# Side-chain substitutions in an antibody against a bacterial Arm DNA-binding domain-containing protein

Target, possibly one domain of the full protein: MPLADLAIRRAKPADKPQKLSDAGGLYLYVTVAGAKSWRWKYRFGGKEKVLALGLYPDVSLASARDARDDARRLLAQRGGPRASTRRPQRRPP

Starting antibody Fv: VH: QVQLVQSGAEVKKPGASVKVSCKAFGYTSKLDNIHWVRQAPGQGLEWVGWIFPWSGYTNYAQKFQGRVTMTRDTSISTAYMELSRLRSDDTAVYYCARNDFIDRPLDIWGQGTMVTVSS VL: DIQMTQSPSSVSASVGDRVTIACRASESIDDDLNWYQQRPGKAPQLLIYAASNLQSGVPSRFSGSGSGTDFTLTINSLQPEDFATYYCQQYYDDSYTFGGGTKLEIK

Folding the sequences together gives this model.
């Protein structure tokens, strides 16, 4: 179930960190201290990795989704010819 | 294609502040981070921190917490590092460098900015 | 805090030699390790990313290996232009910690 802005605004800290999932690997990480950090989970080279995008509300839900979509596009380019950065994608010998 | 060009050398007195700029030319992804890495004369590389220019999110090495501030102006593709309460052991070449968020190497480096702190 | 220890701190070798440089992390960093070359008076340049992947434009005599805590940079047939200082750097915890460097001197 994708996140709604109201659910984000109402999320409160608890004794343990919380993950509030959106879609496509995007989630809001709510720390015990109450910070709300946008994170994007993805796989690269057979490993699961996480990118921190910034803090809510400085980064809105819409902005976080745009960044996720951009990140997914860049990741997909890494599965083909190495052209998106000044470094080659991983390619086993 | 992508270049990072830094501001010129600075000479400062102890207790002053310095602000170094790093301007990006050519295409960069909005998801690239800008790092600052310093090197004292004859010494190794020391990571100062990074800024994620898209969100303004920063991460500083603990040694520099409270003395360093990293900012950016996305309208001119420029990142800044300001170091306050300078002392003689802050004398170093300060590099900016960028990483691609996916592979995370520092694959593009600026030319470096010499900051000299002398009494 | 993840600490990176490089060894040796310096090495002297002849053109054509095989040189290995070690880097050890204080805790597992998977393959989140890069290697950089810095020639005197120049900015560092990326050689190897994600432990073993050769950066574009880097000669094939350079290679990297390892995962977890123990990593190695190897130069197979040292050339005069390889006179430089080499740094490992981890990015497992988003804090880009460098090793202390290994200065390679050509005999």
């Amino acid at each position: 179930m994708p996140l709604a802005d109201l659910a984000i605004r109402r999320a409160k800290p608890a004794d343990k960190p919380q993950k509030l999932s959106d879609a496509g690997g995007l989630y809001l990480y709510v720390t015990v201290a109450g910070a709300k950090s946008w994170r994007w989970k993805y796989r690269f080279g057979g490993k699961e990795k996480v990118l921190a995008l910034g803090l809510y509300p400085d980064v809105s839900l819409a902005s976080a989704r745009d960044a996720r979509d951009d990140a997914r596009r860049l990741l997909a380019q890494r599965g083909g010819p190495r052209a998106s950065t000044r470094r080659p994608q991983r390619r086993p010998p | 294609q992508v270049q990072l060009v830094q501001s010129g050398a600075e000479v400062k007195k102890p207790g002053a502040s310095v602000k170094v700029s790093c301007k990006a030319f050519g295409y960069t992804s909005k998801l690239d981070n800008i790092h600052w890495v310093r090197q004292a004369p004859g010494q190794g590389l020391e990571w100062v921190g990074w800024i994620f220019p898209w969100s303004g999110y920063t991460n500083y090495a603990q040694k520099f917490q409270g003395r360093v501030t990293m900012t950016r102006d996305t309208s001119i593709s420029t990142a800044y590092m300001e170091l306050s309460r300078l002392r003689s052991d802050d004398t170093a070449v300060y590099y900016c460098a960028r990483n691609d968020f996916i592979d995370r190497p520092l694959d593009i480096w600026g030319q470096g900015t010499m900051v000299t702190v002398s009494s | 805090d993840i600490q990176m220890t490089q060894s040796p701190s310096s090495v002297s070798a002849s053109v054509g030699d095989r040189v290995t440089i070690a880097c050890r992390a204080s805790e597992s960093i998977d393959d989140d390790l890069n290697w950089y070359q810095q020639r005197p008076g120049k900015a560092p340049q990326l050689l190897i990313y994600a432990a073993s992947n050769l950066q574009s434009g880097v000669p094939s005599r350079f290679s990297g290996s390892g995962s977890g805590t123990d990593f190695t940079l190897t130069i197979n047939s040292l050339q005069p232009e390889d006179f430089a200082t080499y740094y490992c750097q981890q990015y497992y915890d988003d804090s880009y910690t460098f090793g202390g460097g290994t200065k390679l001197e050509i005999k």

Antibody residues are marked HC (heavy chain) or LC (light chain). Numbering runs sequentially along each chain rather than following an antibody scheme. All structures and binding effects are computer predictions, not measurements.

The site spans a helical face of the target, including Ala67, Ala71 and Leu74, and neighbouring strands carrying Phe44, Leu51 and Leu53. The heavy-chain loops cover this largely hydrophobic surface. Around it, the starting antibody forms salt bridges with target Lys47, Lys49, Asp70 and Arg78. Each mutant is compared with its parent, the best design so far.

## HC Trp54Asn + LC Asn53Arg

Q: HC Trp54 in CDR-H2 rests against target Val59, Ser63 and Ala67, while LC Asn53 in CDR-L2 has no stable contact. What happens with asparagine and arginine, respectively?

A: The mutant ranks far lower and cannot be placed confidently on the target. Losing the broad indole surface is the likely cause, though the two substitutions are not separated.

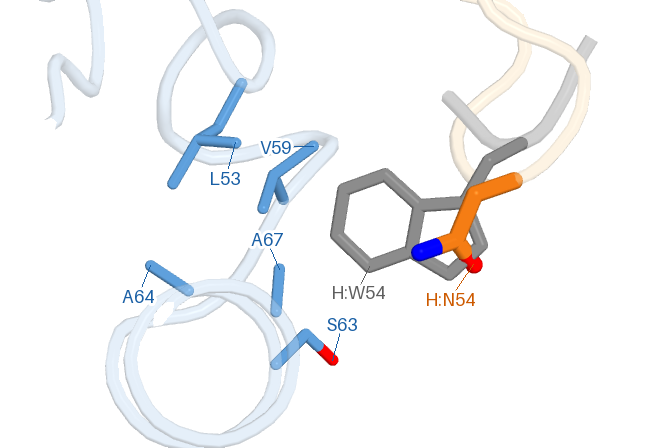
HC Trp54Asn near target Val59, Ser63 and Ala67, with the old side chain gray, the new one orange and target residues blue. In every panel, a dashed line is a polar contact in that particular model; the description keeps to bonds found in a majority of the models.

## HC Trp54Asn + LC Asp30Ser

Q: What if HC Trp54Asn is paired instead with serine at LC Asp30, a CDR-L1 residue that grazes target Lys47?

A: Predicted affinity is again far lower, with no reliable pose. The shared substitution suggests that a small polar amide cannot replace tryptophan on this nonpolar patch.

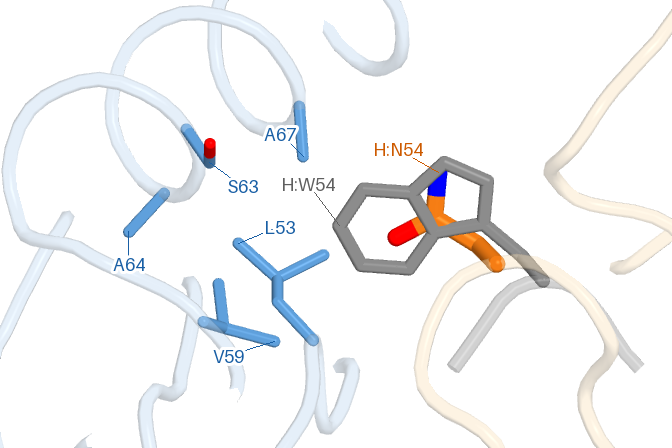
HC Trp54Asn beside target Leu53, Val59, Ser63 and Ala67.

## HC Leu31Phe + LC Asp30Phe

Q: HC Leu31 in CDR-H1 touches target Ala71, and LC Asp30 brushes target Lys47. How does phenylalanine fare at both?

A: The pair is predicted to be advantageous and becomes the parent. HC Phe31 reaches target Leu51, Ala67, Asp70, Ala71 and Leu74, while LC Phe30 leans on target Lys47. The HC ring plausibly fills space between helix and strand, although either substitution may contribute.

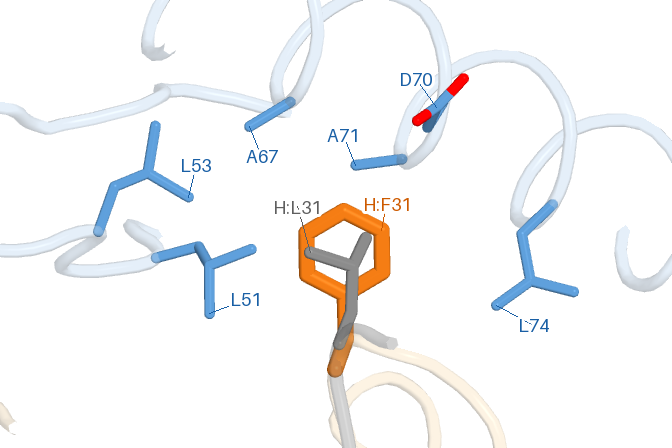
HC Leu31Phe among target Leu51, Ala67, Asp70, Ala71 and Leu74.

## HC Phe52Leu

Q: HC Phe52 in CDR-H2 sits against target Leu53. What does leucine do here?

A: It ranks higher and is carried forward. HC Leu52 keeps the contact, HC Phe31 now also reaches target Leu53, and HC Trp54 loses target Ser63. A smaller hydrophobic side chain may let its neighbours settle more comfortably.

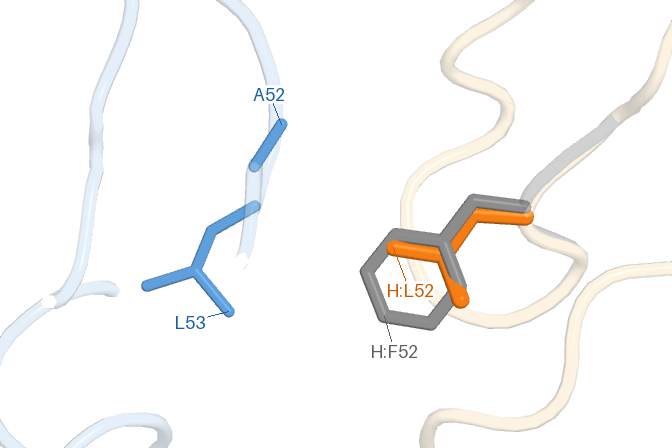
HC Phe52Leu beside target Ala52 and Leu53.

## HC Tyr57Asp + HC Arg104Tyr

Q: HC Tyr57 in CDR-H2 lies along target Ala52, Gly54 and Leu55, while HC Arg104 in CDR-H3 has no lasting contact. What follows from aspartate and tyrosine, respectively?

A: By the model, this mutant is far less likely to bind, and its pose is uncertain. Replacing a ring on the strand with a carboxylate probably costs packing, but HC Tyr104 may share the blame.

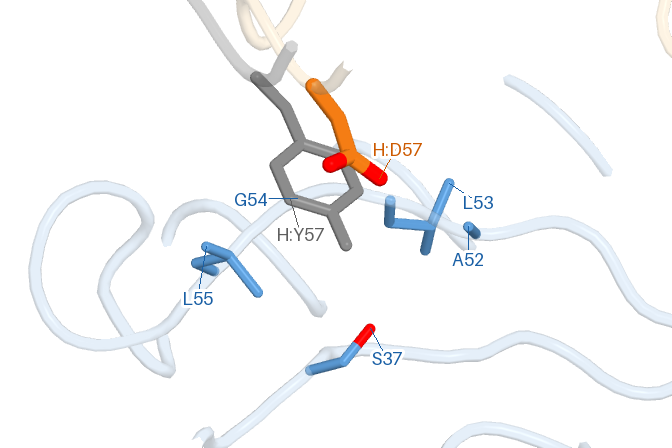
HC Tyr57Asp near target Ala52, Gly54 and Leu55.

## HC Arg104Asn + LC Phe30Trp

Q: In the current parent, neither HC Arg104 nor LC Phe30 touches the target consistently. How do asparagine and tryptophan compare?

A: They are predicted to be tolerated, ranking about level, and the parent stays. HC Asn104 only skims target Lys49, as LC Trp30 does target Lys47, presumably too lightly to matter.

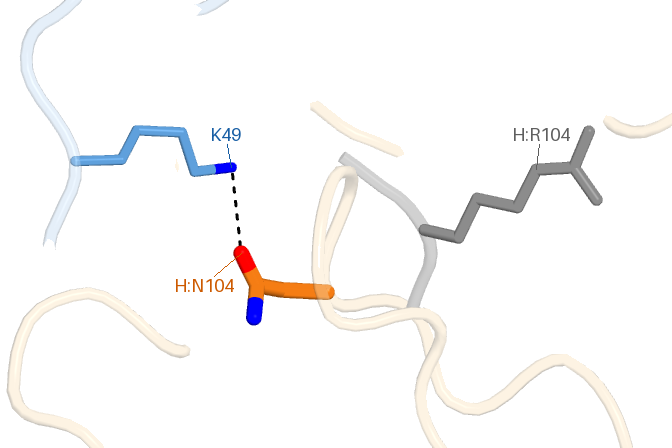
HC Arg104Asn near target Lys49, with the old binder laid onto the new pose.

## HC Phe31Met

Q: HC Phe31 nestles among target Leu51, Leu53, Ala67, Asp70, Ala71 and Leu74. What is the effect of methionine?

A: Predicted affinity is far lower. The pose shifts, and HC Met31 misses target Leu53 and Asp70. Hydrophobicity alone seems insufficient: a flexible chain probably fills this space less well than a broad, rigid ring.

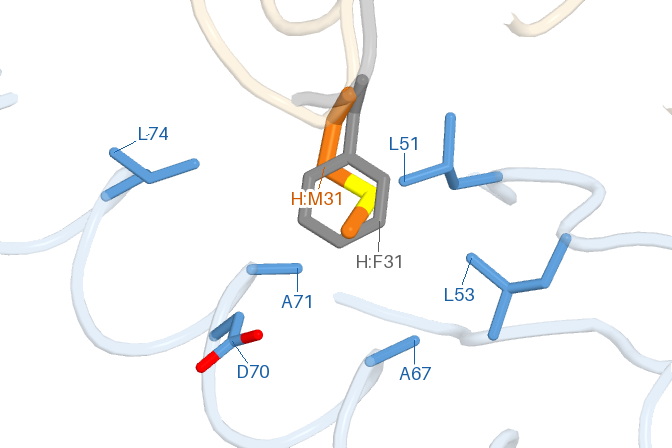
HC Phe31Met among target Leu51, Leu53, Ala67, Asp70, Ala71 and Leu74.

## HC Asn99Glu + LC Phe30Asp

Q: HC Asn99 in CDR-H3 and LC Phe30 both lack a stable target contact. What if both become acidic?

A: The mutant ranks higher and becomes the parent, returning LC position 30 to aspartate. Neither new residue holds a target contact. Elsewhere, HC Lys30, HC Trp54 and LC Asp31 gain packing against target Asp70, Ser63 and Lys47, respectively, while HC Phe101 loses packing against target Tyr42. Negative charge may suit the site's basic residues, but direct contacts do not explain the gain.

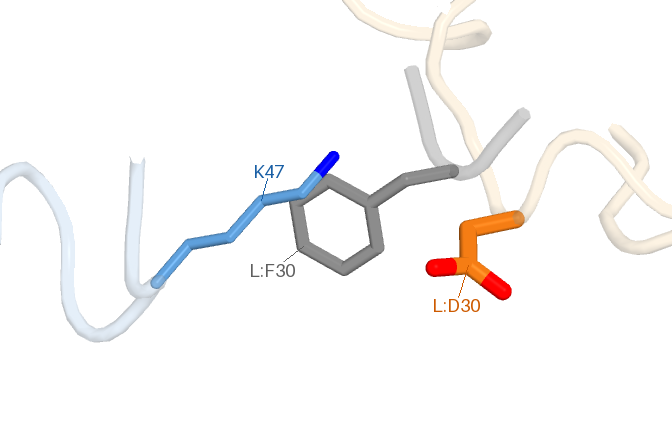
LC Phe30Asp near target Lys47.

## HC Pro105Lys + LC Tyr91Phe

Q: HC Pro105 in CDR-H3 makes no persistent contact, and LC Tyr91 in CDR-L3 just reaches target Lys49. What comes of lysine and phenylalanine, respectively?

A: Binding is more likely, by the model, and both are kept. Their own contacts are unchanged, though LC Asp32 regains a salt bridge to target Lys49. The benefit may be indirect, perhaps through loop shape, and cannot be assigned to either substitution.

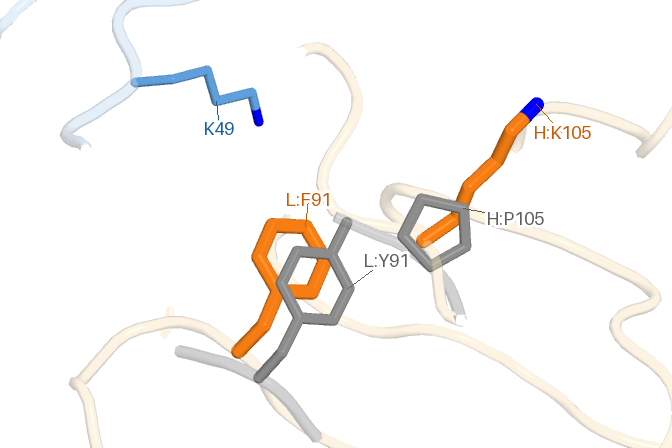
LC Tyr91Phe and HC Pro105Lys with target Lys49.

## HC Ser29Phe

Q: HC Ser29 in CDR-H1 lightly touches target Leu74. How does phenylalanine fare?

A: It is predicted to be damaging. The ring finds no stable partner, and contacts rearrange. HC Thr28 gains target Leu74 and HC Asp32 pairs with target Arg78, but HC Arg98 comes close to that same positive charge. HC Phe101, HC Ile102 and HC Asp103 lose interactions with target Ala71, Tyr42 and Arg78, respectively, suggesting that the added bulk disturbs how CDR-H3 sits.

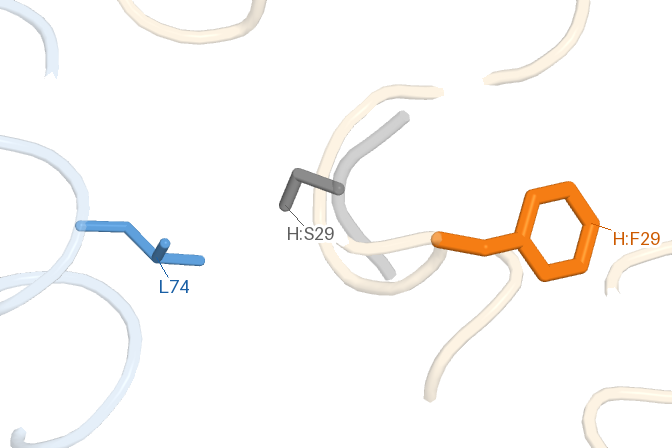
HC Ser29Phe near target Leu74.

## HC Leu52Lys

Q: HC Leu52 contacts target Leu53. What happens with lysine?

A: The mutant ranks lower. HC Lys52 keeps that contact and hydrogen-bonds to the backbone of target Ala52, but HC Lys30, HC Trp54 and HC Tyr57 each lose some packing. The new bond probably cannot repay those losses and the cost of placing a charge in nonpolar surroundings.

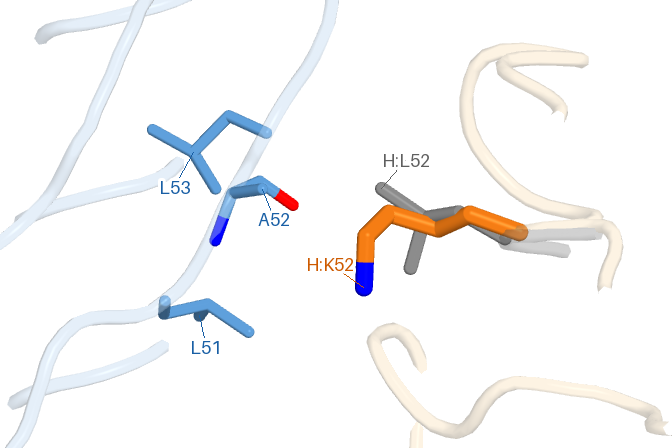
HC Leu52Lys beside target Leu51, Ala52 and Leu53.

## HC Phe101Leu + HC Asp103Gln

Q: In CDR-H3, HC Phe101 contacts target Leu51, Ala71 and Leu74 and makes a backbone hydrogen bond to target Tyr42. HC Asp103 touches target Phe44 and pairs with target Arg78. What do leucine and glutamine do?

A: Together they are predicted to be severely damaging. HC Leu101 retains only target Leu51, HC Gln103 only target Phe44, and neighbouring HC Ile102 loses packing too. Losing the ring, the salt bridge or both could be responsible.

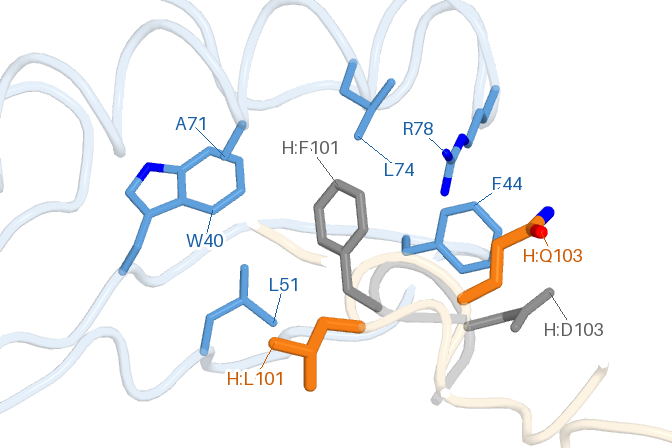
HC Phe101Leu + HC Asp103Gln among target Phe44, Leu51, Ala71, Leu74 and Arg78.

## LC Asp32Gly

Q: LC Asp32 in CDR-L1 forms a salt bridge with target Lys49. What if glycine replaces it?

A: Predicted affinity is essentially unchanged, and the parent stays. The bridge disappears, as does the contact of HC Tyr57 with target Leu53. LC Asp31 also pairs with target Lys49 in the parent, which may make this bridge dispensable.

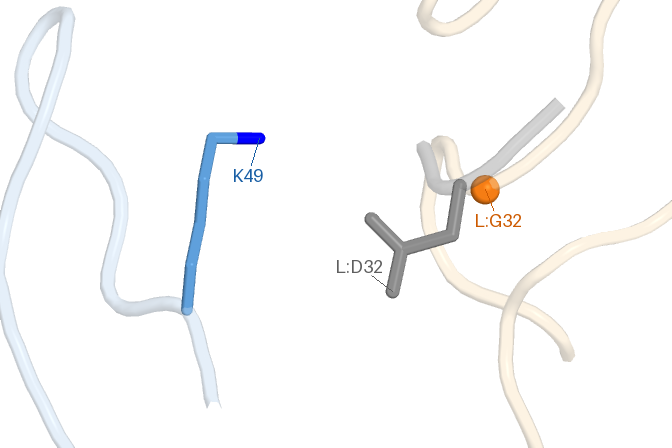
LC Asp32Gly near target Lys49.

## HC Tyr57Gln

Q: HC Tyr57 now covers target Ala52, Leu53, Gly54 and Leu55. How does glutamine compare?

A: It ranks far lower. HC Gln57 touches only target Gly54, hydrogen-bonding to its backbone. Because glycine leaves the strand surface open, a flat ring probably suits it better than a polar contact does.

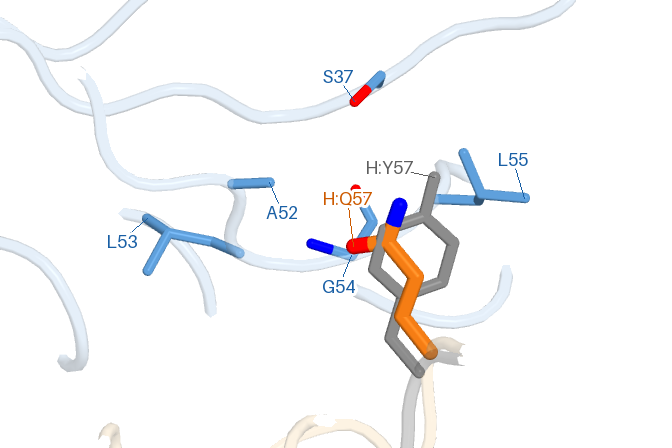
HC Tyr57Gln along target Ala52, Leu53, Gly54 and Leu55.

## HC Leu52Phe + LC Asp94Leu

Q: HC Leu52 meets target Leu53, and LC Asp94 in CDR-L3 pairs with target Arg39. What results from phenylalanine and leucine, respectively?

A: The pair is predicted to be tolerated, with no clear gain, and is not kept. HC Phe52 touches target Leu51 and Leu53, while LC Leu94 trades the salt bridge for packing against target Ala52. HC Phe31, HC Trp54 and HC Tyr57 all lose target Leu53, so gains and losses may cancel.

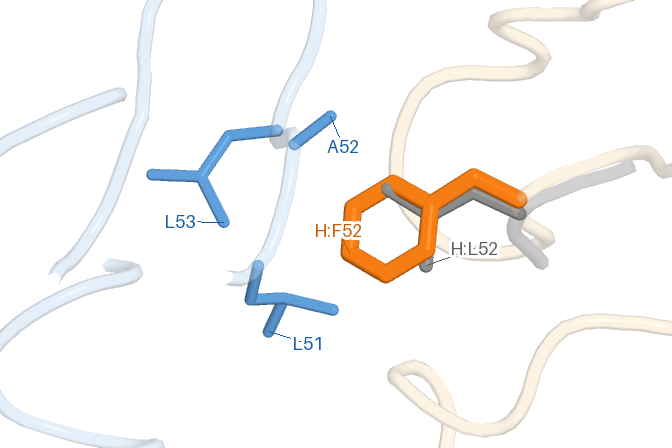
HC Leu52Phe beside target Leu51, Ala52 and Leu53.

## HC Tyr57Asp + HC Ile102Leu

Q: HC Tyr57 spans target Ala52 through Leu55. HC Ile102 contacts target Phe44, Leu75 and Arg78, with a backbone hydrogen bond to target Tyr42. What about aspartate and leucine here?

A: The model makes this mutant far less likely to bind. HC Asp57 keeps only target Gly54, while HC Leu102 retains its packing but swaps the hydrogen bond for contact with target Tyr42. HC Arg104 and LC Asp94 lose their bonds to target Val50 and Arg39. Given the glutamine result, the missing tyrosine is the likelier cause.

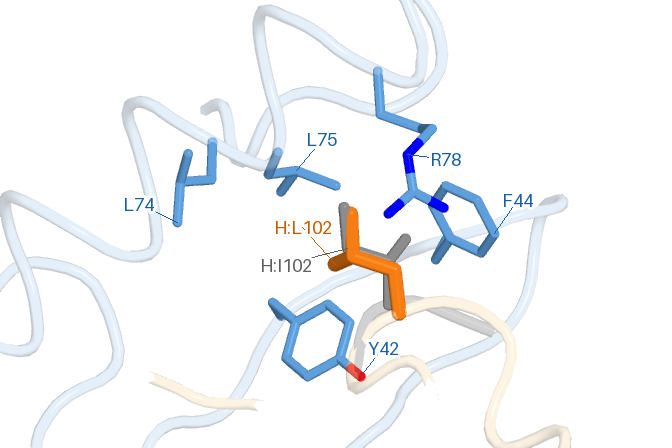
HC Ile102Leu among target Tyr42, Phe44, Leu75 and Arg78.

## HC Phe31Gln + LC Asp94Asn

Q: HC Phe31 links the target helix with target Leu51 and Leu53, and LC Asp94 pairs with target Arg39. What if both become amides?

A: Predicted affinity is lower, so the parent stays. HC Gln31 touches target Leu51 and Ala71 and hydrogen-bonds to the backbone of target Ala67, while LC Asn94 has no stable contact. Reduced hydrophobic coverage probably matters, though the lost salt bridge may contribute.

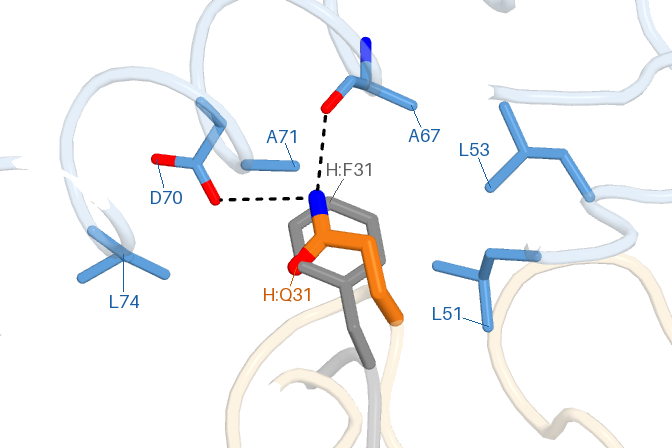
HC Phe31Gln among target Leu51, Leu53, Ala67, Ala71 and Leu74.

## The best design and what the target favors

The best design carries HC Leu31Phe + HC Phe52Leu + HC Asn99Glu + HC Pro105Lys + LC Tyr91Phe. It ranks far higher than the start, and its interface is predicted with confidence.

Final sequence: VH: QVQLVQSGAEVKKPGASVKVSCKAFGYTSKFDNIHWVRQAPGQGLEWVGWILPWSGYTNYAQKFQGRVTMTRDTSISTAYMELSRLRSDDTAVYYCAREDFIDRKLDIWGQGTMVTVSS VL: DIQMTQSPSSVSASVGDRVTIACRASESIDDDLNWYQQRPGKAPQLLIYAASNLQSGVPSRFSGSGSGTDFTLTINSLQPEDFATYYCQQFYDDSYTFGGGTKLEIK

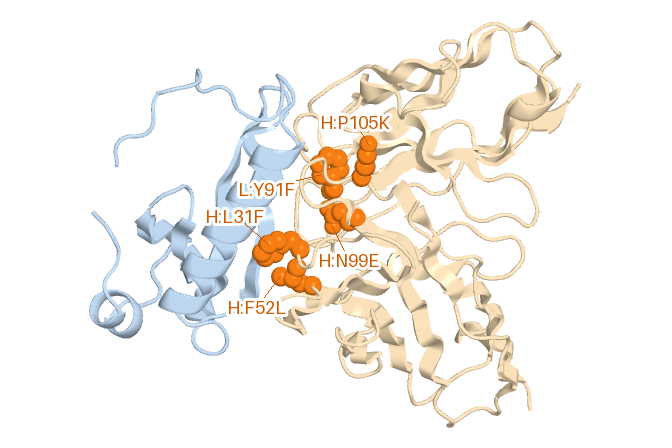
The whole final complex, with the target pale blue, the binder pale orange and side chains that differ from the start as orange spheres.

The predictions favor an interface carried by heavy-chain aromatic rings. The clearest cases are HC Phe31, between the target's helix and strand, and HC Tyr57, along target Ala52 to Leu55. Paired substitutions also support HC Trp54 against target Val59 and Ala67, and HC Phe101 against target Leu51 and Leu74, together with HC Asp103 beside target Arg78. At HC position 52, leucine outranks both phenylalanine and lysine in single substitutions.

Acidic residues complement the basic rim, but the light chain appears more forgiving, and the LC Asp32 salt bridge is dispensable in the model. The predictions argue against bulk at HC position 29, positive charge at HC position 52, and replacing the central rings with smaller or polar side chains, even when these add a hydrogen bond.